# Mutating a nanobody against heat shock protein HspQ

Target, heat shock protein HspQ from Alphaproteobacteria: MESAKFGIGERVVHRLFKFSGIIIDVDPEFNNDEQWWLSIPAEIRPKKQQPFYHLLAMNGDESYKAYVSEQNLLIDHNHMPFEHPDLEDYFEITNDGDLVLIDQSYN

Starting nanobody, numbered sequentially along the chain: QVQLVETGGGLVQPGGSLRLSCTASGFNISNRPVTWYRQAPGKQRELVAVITGDGSRTNYTDSVRGRFTISRDNTKNMVYLQMNSLKPEDTAVYYCNVYEVLSWGQGTQVTVSS

Folding the sequences together gives this model.
Amino acid sequence: MESAKFGIGERVVHRLFKFSGIIIDVDPEFNNDEQWWLSIPAEIRPKKQQPFYHLLAMNGDESYKAYVSEQNLLIDHNHMPFEHPDLEDYFEITNDGDLVLIDQSYN
Amino acid sequence: QVQLVETGGGLVQPGGSLRLSCTASGFNISNRPVTWYRQAPGKQRELVAVITGDGSRTNYTDSVRGRFTISRDNTKNMVYLQMNSLKPEDTAVYYCNVYEVLSWGQGTQVTVSS
């Protein structure tokens, strides 16, 4: 029902913690463990009825995967290349520099 | 790549105490909410305790309230779980997790047995 603000391959930044990331998957609404959601302190607990994004995230030199609600993301206008050790596990890089999700349905 | 590191587990008799620690080398967990979970063999992972980023608020699952204390030292990039009055039913692998981070550490085994 709700339209996602961001798409797969887009670069985003976390509005609070300022780490950057590349979107690798989008859930139209919260789709994770209820215990995980309940572990979030109530004052920062996001609404379940919004898009949640799977990110390849970088904070300085440290890489990880993150799961972040739409309310916490902004477009990252940084034009420097995004380097993440797992990037090529998910994307092929076109001649124009665009990221294209690797289709794992075909052999 | 960032990995969470849990330490401090061990074998202890009923009524004993252990102190678990959580950190990540090179990754700042200060000011982010942190949760301890535990998982016994054949059971689902369950929430144990949570602490806010500044440490001002904590909460606990009922079975550990009054026995376990979650705390943090943001100057050392550490979160702790003090476990007192341990019972055999506390036997599990204990994991910490940081808000919005999908990675899990290997956990630390706590075994309470006479």
């Amino acid at each position: 029902m709700e339209s996602a603000k961001f798409g797969i391959g887009e670069r985003v930044v976390h509005r609070l913690f300022k780490f950057s990331g590349i979107i690798i998957d989008v859930d139209p609404e919260f789709n994770n463990d209820e215990q995980w959601w309940l572990s979030i302190p109530a004052e920062i607990r996001p609404k379940k009825q919004q898009p949640f994004y799977h990110l390849l995230a970088m904070n300085g030199d440290e890489s990880y995967k993150a799961y972040v609600s739409e309310q916490n993301l902004l477009i990252d206008h940084n034009h420097m290349p995004f380097e993440h050790p797992d990037l090529e596990d998910y994307f092929e890089i076109t001649n124009d520099g665009d990221l294209v999700l690797i289709d794992q349905s075909y052999n | 790549q960032v990995q969470l590191v849990e330490t401090g587990g061990g074998l202890v008799q009923p009524g004993g105490s252990l102190r678990l620690s959580c950190t990540a080398s090179g990754f700042n967990i200060s000011n982010r909410p942190v949760t301890w979970y535990r998982q016994a063999p054949g059971k689902q992972r369950e929430l144990v305790a949570v602490i806010t980023g500044d440490g001002s608020r904590t909460n606990y699952t009922d079975s550990v309230r009054g026995r376990f204390t979650i705390s943090r030292d943001n100057t050392k990039n550490m979160v702790y779980l003090q476990m007192n009055s341990l019972k055999p039913e506390d036997t599990a692998v204990y994991y910490c997790n940081v808000y919005e981070v999908l990675s899990w550490g290997q956990g630390t085994q706590v075994t309470v047995s006479s």

All structures and binding effects described here were computed, and none was measured.

## 1. F27V and R57M

In the starting nanobody, F27 of CDR1 lay against target E62 and Y64, while R57 of CDR2 formed a salt bridge with target E43. Mutating them to valine and methionine was computed to be unfavorable, so the start remained the parent sequence. The variant had no reliable predicted binding mode. Either the loss of aromatic surface or the loss of the charge pair could have been responsible.

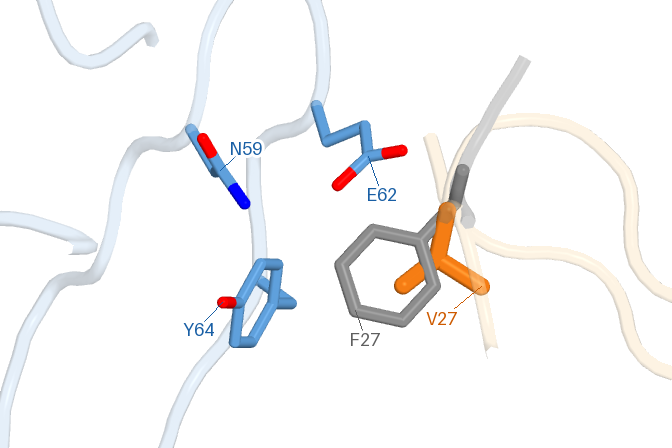
F27V near target N59, E62 and Y64, with the old side chain in gray, the new one in orange and target residues in blue. Dashes in these pictures mark polar contacts in a single prediction; the text counts only contacts that most of the models share.

## 2. R57T and V101L

Threonine replaced binder R57, the partner of target E43, and leucine replaced V101, a CDR3 residue resting on target Y64. The pair was computed to be unfavorable and was dropped. The nanobody could not be placed with confidence, leaving it unclear whether the missing charge or the longer CDR3 side chain mattered more.

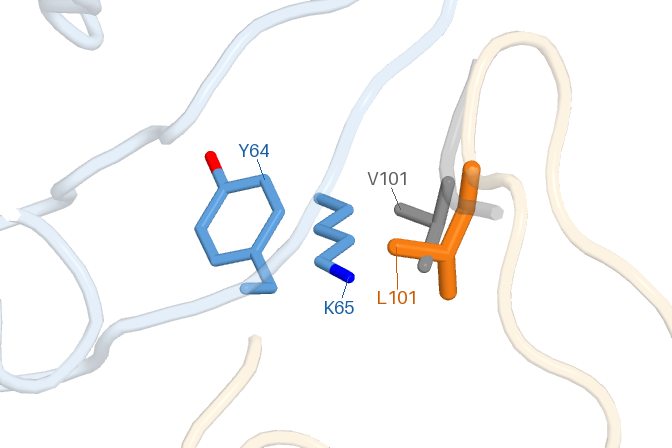
V101L beside target Y64 and K65.

## 3. G26D and F27Y

Two neighbors in CDR1 changed: G26, which only grazed target E62, became aspartate, and F27, against target E62 and Y64, gained a hydroxyl. This variant was computed to be unfavorable, gave no dependable complex and was set aside. Aspartate may have been repelled by target E62 or restricted a flexible backbone, although its effect could not be separated from that of the tyrosine.

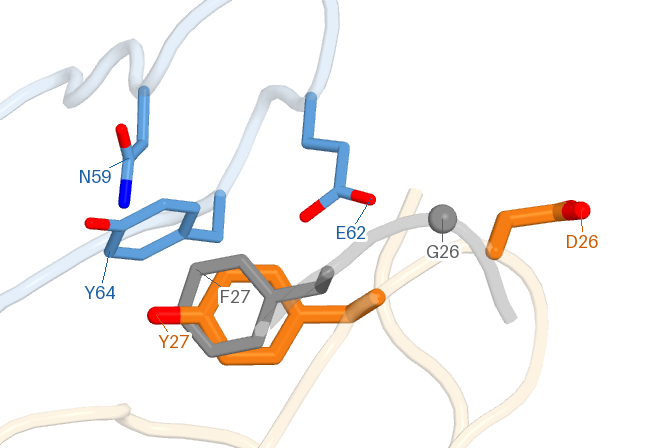
F27Y and G26D with target N59, E62 and Y64.

## 4. N28V

Binder N28, in CDR1, had no lasting contact with the target. Its mutation to valine was computed to be roughly neutral, and the parent sequence was kept. The V28 backbone hydrogen-bonded to target N59, while binder T35 and Y37 gained hydrogen bonds to the backbone of target S39 and Q35, respectively. The valine side chain itself found no steady packing partner in this setting, which may explain the lack of benefit.

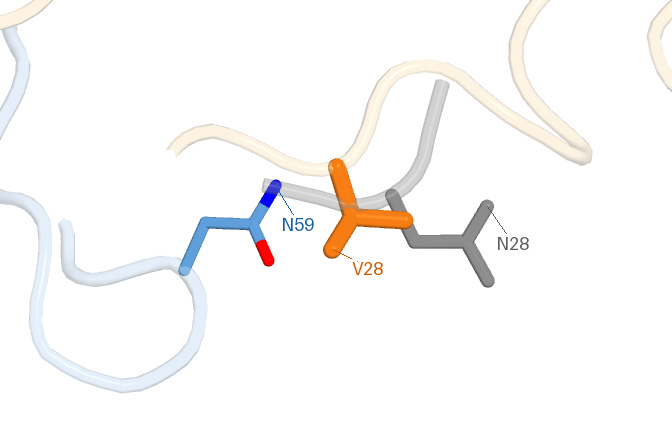
N28V next to target N59.

## 5. R32K and Y99F

These conservative mutations changed two binder residues that touched target F17: R32 in CDR1 and Y99 in CDR3, which also met target I40 and I44. Together they were computed to be unfavorable, and neither was retained. The modelled complex was uncertain. Lysine keeps the charge of arginine but lacks the flat guanidinium group that can stack on an aromatic ring, a possible cost here alongside the lost tyrosine hydroxyl.

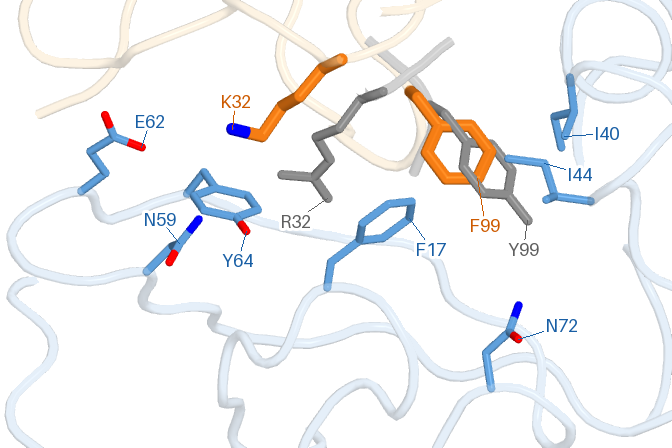
Y99F and R32K among target residues including F17, I40, I44 and Y64.

## 6. F27Q

Glutamine took the place of the CDR1 phenylalanine that leaned on target E62 and Y64. On its own, this mutation was computed to be unfavorable, so F27 stayed. No trustworthy arrangement of the two chains emerged. In this parent sequence, the ring's packing probably helped seat the nanobody in a way that a flexible polar side chain did not.

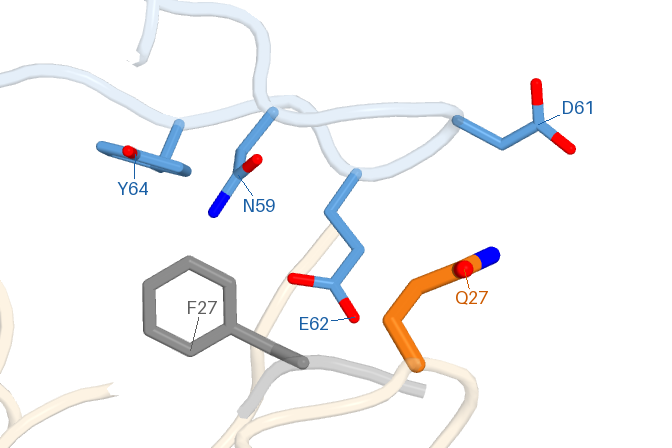
F27Q with target N59, D61, E62 and Y64.

## 7. E100W and L102V

Both mutations fell where CDR3 paired with a target strand. Binder E100 hydrogen-bonded to target H14, touched V68 and shared a backbone hydrogen bond with Y67. Binder L102 paired its backbone with target K65 and lay along K65, A66 and Y67.

The combination was computed to be unfavorable and was discarded. Without a reliable structure the cause stayed open: tryptophan may have been too large, or the shorter, beta-branched valine may have covered less of the strand.

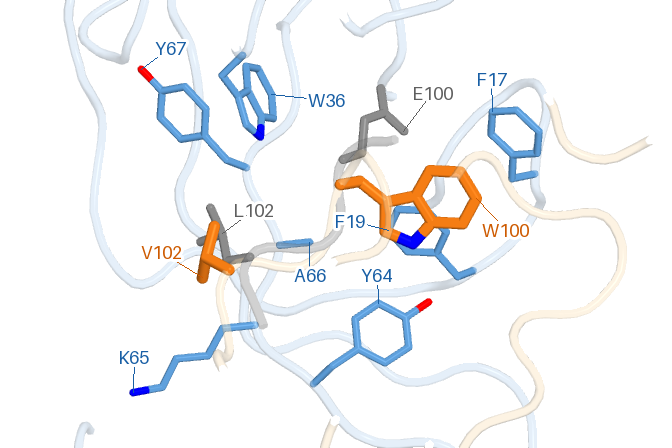
E100W and L102V with target F17, F19, W36 and Y64 through Y67.

## 8. Y99E

Y99 of CDR3 sat in a hydrophobic patch formed by target F17, I40 and I44. A glutamate there was computed to be unfavorable, and the parent sequence stood. The prediction did not settle on a binding mode. A carboxylate is costly to strip of water, and these nonpolar neighbors probably offered little in return.

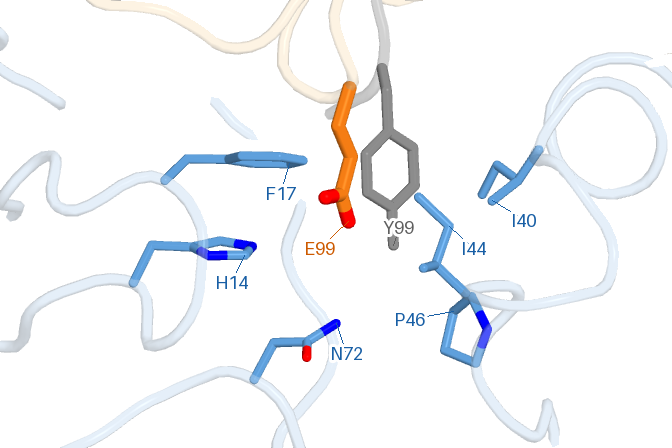
Y99E surrounded by target H14, F17, I40, I44, P46 and N72.

## 9. N97V and Y99W

In CDR3, valine replaced N97, which only brushed target W36, and tryptophan replaced Y99 against target F17, I40 and I44. The variant was computed to be unfavorable and was not taken further. Its placement was too uncertain to show new contacts. The larger indole may have fitted the patch poorly, or the loss of binder N97 may have disturbed the base of the loop.

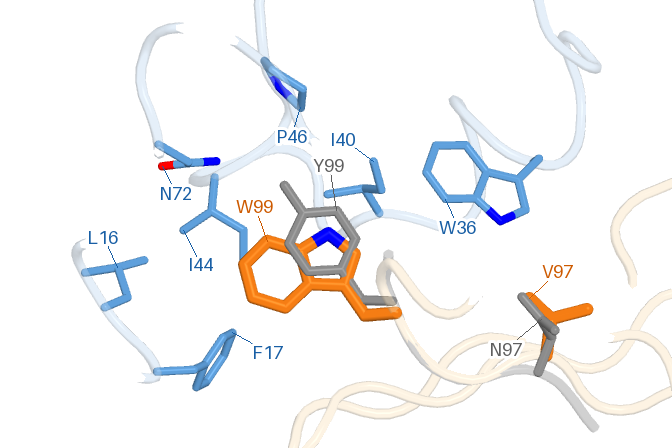
Y99W and N97V near target residues including F17, W36, I40 and I44.

## 10. Y99I

This mutation exchanged the CDR3 ring that touched target F17, I40 and I44 for a branched aliphatic side chain. The effect was computed to be about neutral, and Y99 remained in the parent sequence. Isoleucine reached the same target residues, and the backbone of binder N28 gained a hydrogen bond to target N59. Set beside Y99E, this suggested that the position needed well-fitting hydrophobic surface more than a ring or hydroxyl.

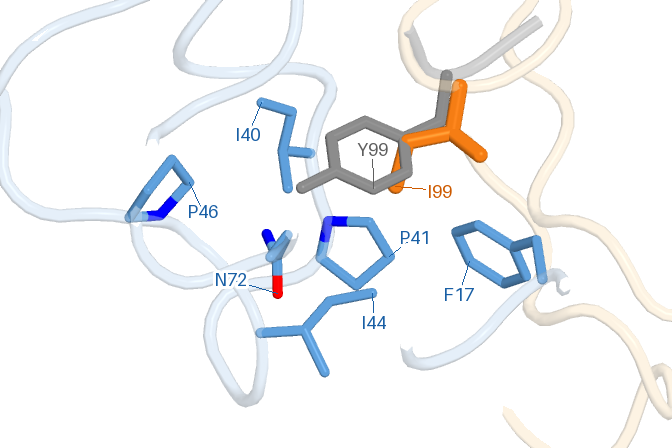
Y99I with target F17, I40, P41, I44, P46 and N72.

## 11. V101Y and S103L

Larger side chains replaced two CDR3 residues: V101, which rested on target Y64, and S103, at the fringe of target Y64 and K65. These mutations were computed to be unfavorable and were left behind. No convincing complex was predicted. Added bulk at either position may have crowded the backbone pairing made by binder L102 between them.

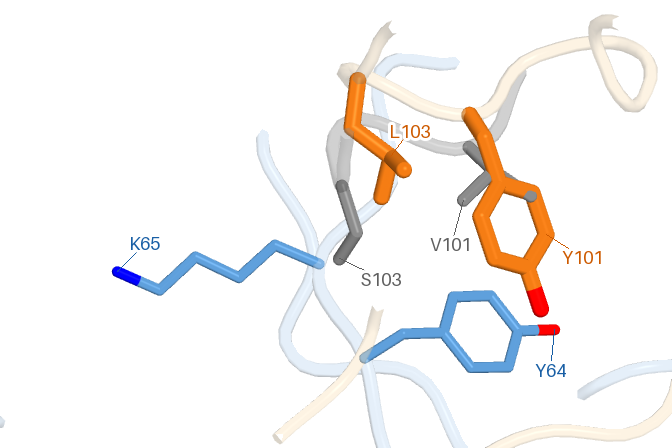
V101Y and S103L alongside target Y64 and K65.

## 12. I29F and S103D

I29 in CDR1 had no persistent target contact, and S103 in CDR3 only skimmed target Y64 and K65. Changing them to phenylalanine and aspartate was computed to be favorable, and this variant became the parent sequence.

Binder D103 hydrogen-bonded to the backbone of target K65, and the backbone of framework residue L47 gained a hydrogen bond to target Q35. The short carboxylate, a good acceptor near a lysine, offered the more direct explanation. Binder F29 still made no steady contact, but it could have contributed through loop shape.

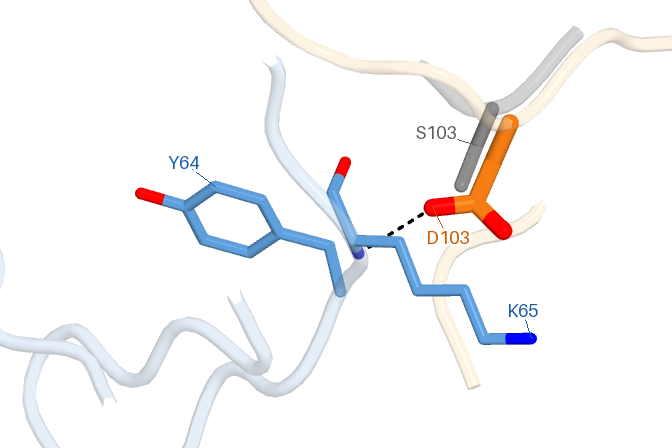
S103D beside target Y64 and K65.

## 13. L102I

Binder L102, which ran along target K65, A66 and Y67, was mutated to its isomer. The swap was computed to be unfavorable, so leucine was kept. I102 preserved the backbone pairing and packing with target K65 but no longer covered A66 or Y67, and binder D103 lost its hydrogen bond. New packing of binder Y37 against target S39 did not compensate. Branching closer to the backbone apparently suited this strand surface less well.

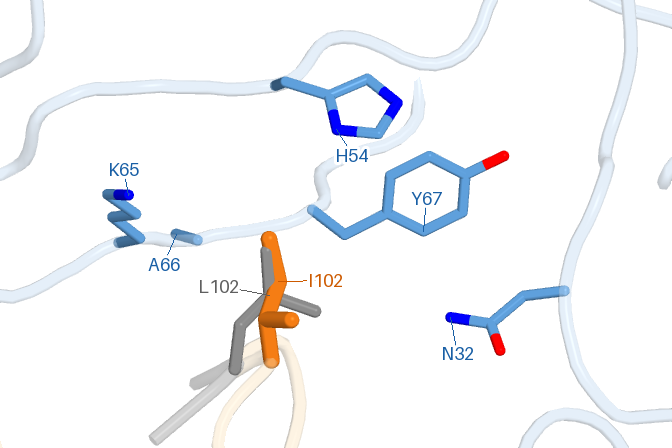
L102I with target N32, H54, K65, A66 and Y67.

## 14. F27N and E100P

Asparagine replaced F27 of CDR1, which lay on target E62 and Y64. Proline replaced E100 of CDR3, which hydrogen-bonded to target H14, touched H14 and V68, and paired with the Y67 backbone. The two mutations were computed to be favorable, and both entered the parent sequence.

Binder P100 gave up the H14 contact but kept the backbone bond, for which proline can still supply a carbonyl, and nestled among target F17, F19, W36 and V68. Binder N27 hardly reached target N59 and E62, although its neighbors G26 and N28 gained contacts with E62. A compact, rigid, nonpolar ring plausibly suited the aromatic pocket and made the F27 packing dispensable, but this variant did not separate the two mutations.

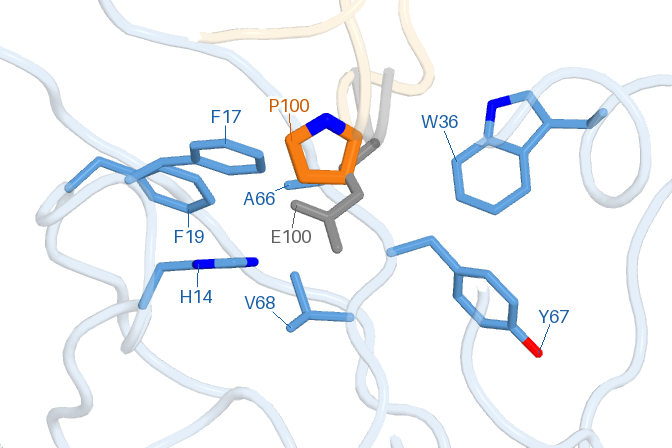
E100P among target H14, F17, F19, W36 and A66 through V68.

## 15. R32W and P100E

In the parent sequence, R32 of CDR1 lay against target F17 and hydrogen-bonded to target Y64, while P100 of CDR3 touched target F17, F19, W36 and V68. Introducing tryptophan and restoring glutamate was computed to be strongly unfavorable, and the variant was rejected. It had no well-defined binding mode. A charge returned to the aromatic pocket just as arginine's guanidinium group was removed, and either change could have been costly.

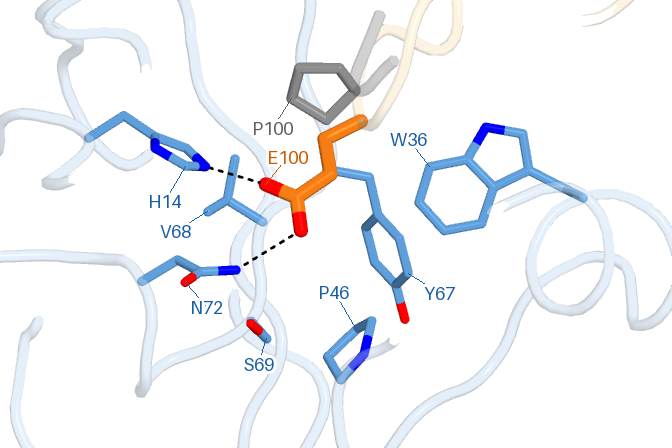
P100E with target residues including H14, W36, Y67 and V68.

## 16. N28Y and R57I

N28 of CDR1 touched and hydrogen-bonded to target E62, and R57 of CDR2 held its salt bridge to target E43. Tyrosine and isoleucine at these positions were computed to make little difference, leaving the parent sequence unchanged. Binder Y28 lay against target E62 and Y64, with a backbone hydrogen bond to E62, while I57 scarcely reached target E43. The new packing may have offset the lost salt bridge, or both may have mattered little.

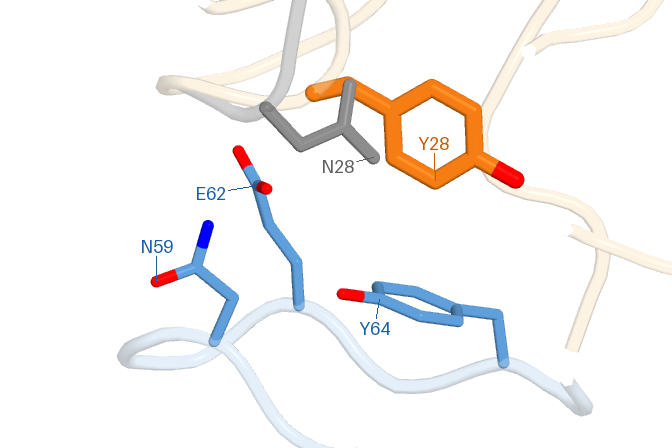
N28Y near target N59, E62 and Y64.

## 17. R32T

Threonine shortened the CDR1 side chain that spanned target F17 and Y64. This single mutation was computed to be strongly unfavorable, and arginine was retained. T32 still touched target F17 but lacked the hydrogen bond to Y64. Binder P100 also lost contact with target F17 and W36, and binder N28 traded its packing against target E62 for a hydrogen bond to the N59 backbone. The long arginine therefore seemed to help seat both loops.

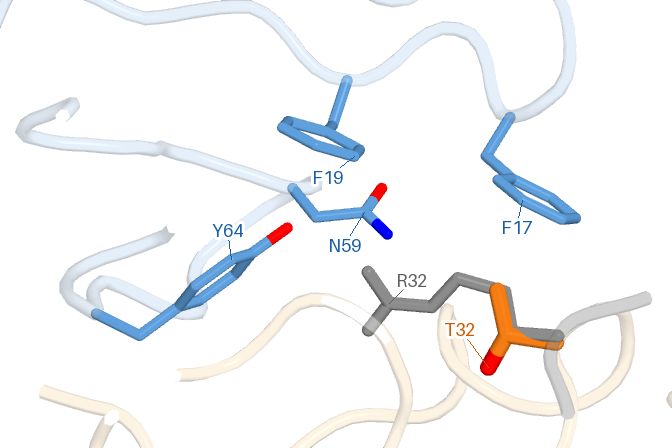
R32T with target F17, F19, N59 and Y64.

## 18. N28V

Valine again replaced binder N28, which in this parent sequence touched and hydrogen-bonded to target E62. The mutation was computed to be favorable and was carried forward.

V28 settled against target E62 and Y64. Binder V2 gained a backbone hydrogen bond to target E62 as binder G26 lost one, binder R32 added a hydrogen bond to target N59, and binder L47 met target L38. The same mutation had been neutral in variant 4, when F27 occupied this surface. Removing that ring had probably freed the site for valine, although other positions had changed too.

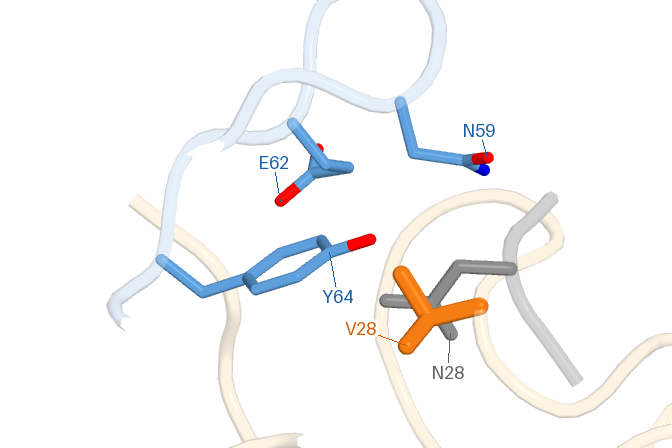
N28V beside target N59, E62 and Y64.

## 19. N31W and P33V

Within CDR1, tryptophan replaced N31, in glancing contact with target F17, and valine replaced P33, which touched target F17, P41 and I44. The result was computed to be strongly unfavorable, and neither mutation was kept. W31 found no steady partner, and V33 retained only target P41. The newly gained contacts of binder V2, R32 and L47 also disappeared. Proline's fit and rigidity may have organized the loop, though the bulky tryptophan could also have disturbed it.

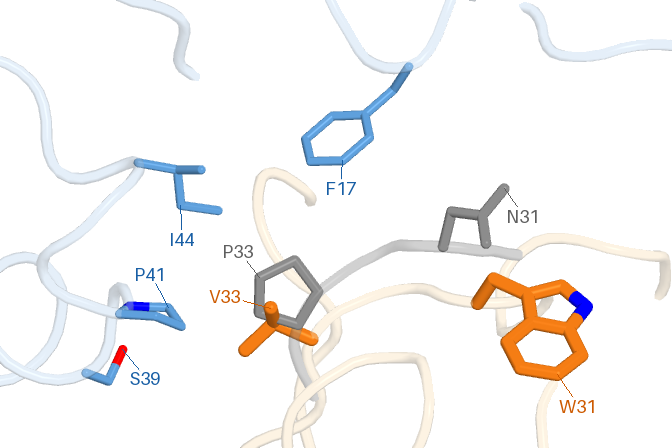
P33V and N31W with target F17, S39, P41 and I44.

## The final design and what the predictions favored

Variant 18 was the best overall, carrying F27N, N28V, I29F, E100P and S103D. It was computed to be far more favorable than the start, with a confidently modelled interface.

Final sequence: QVQLVETGGGLVQPGGSLRLSCTASGNVFSNRPVTWYRQAPGKQRELVAVITGDGSRTNYTDSVRGRFTISRDNTKNMVYLQMNSLKPEDTAVYYCNVYPVLDWGQGTQVTVSS

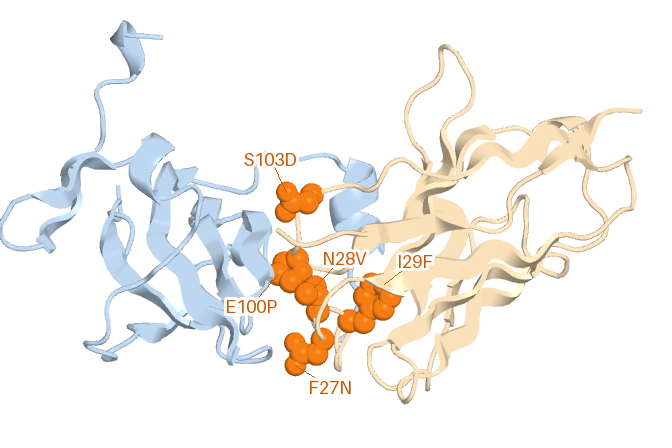
The final complex, with the target in pale blue, the binder in pale orange and side chains that differ from the start as orange spheres.

The predictions favored a CDR3 that paired its backbone with target K65 and Y67 and carried closely fitting side chains. Binder P100 occupied the pocket of target F17, F19, W36 and V68, V101 rested on target Y64, and leucine covered the strand better than isoleucine at position 102. Binder D103 supplied an acceptor for the target K65 backbone, although both it and P100 arrived with a second mutation. At binder position 99, tyrosine or isoleucine suited target F17, I40 and I44.

In CDR1, the predictions favored arginine at position 32, long enough to lie on target F17 and F19 while hydrogen-bonding to N59 and Y64, with P33 beside it against target F17, P41 and I44. Target E62 and Y64 accepted a hydrophobic partner, first binder F27 and later V28. Binder T35, Y37 and L47 met the target helix around S39, but were never varied. The value of the salt bridge from binder R57 to target E43 remained unresolved.

The clearest changes to avoid were shortening binder R32 to threonine, placing a negative charge at position 99, introducing beta-branching at 102 and making position 27 polar with no accompanying change. Variants with a new tryptophan at 31, 32, 99 or 100, or tyrosine at 101, were also computed to be unfavorable, always alongside another mutation. Overall, the predictions favored close fit and intact backbone pairing over added bulk.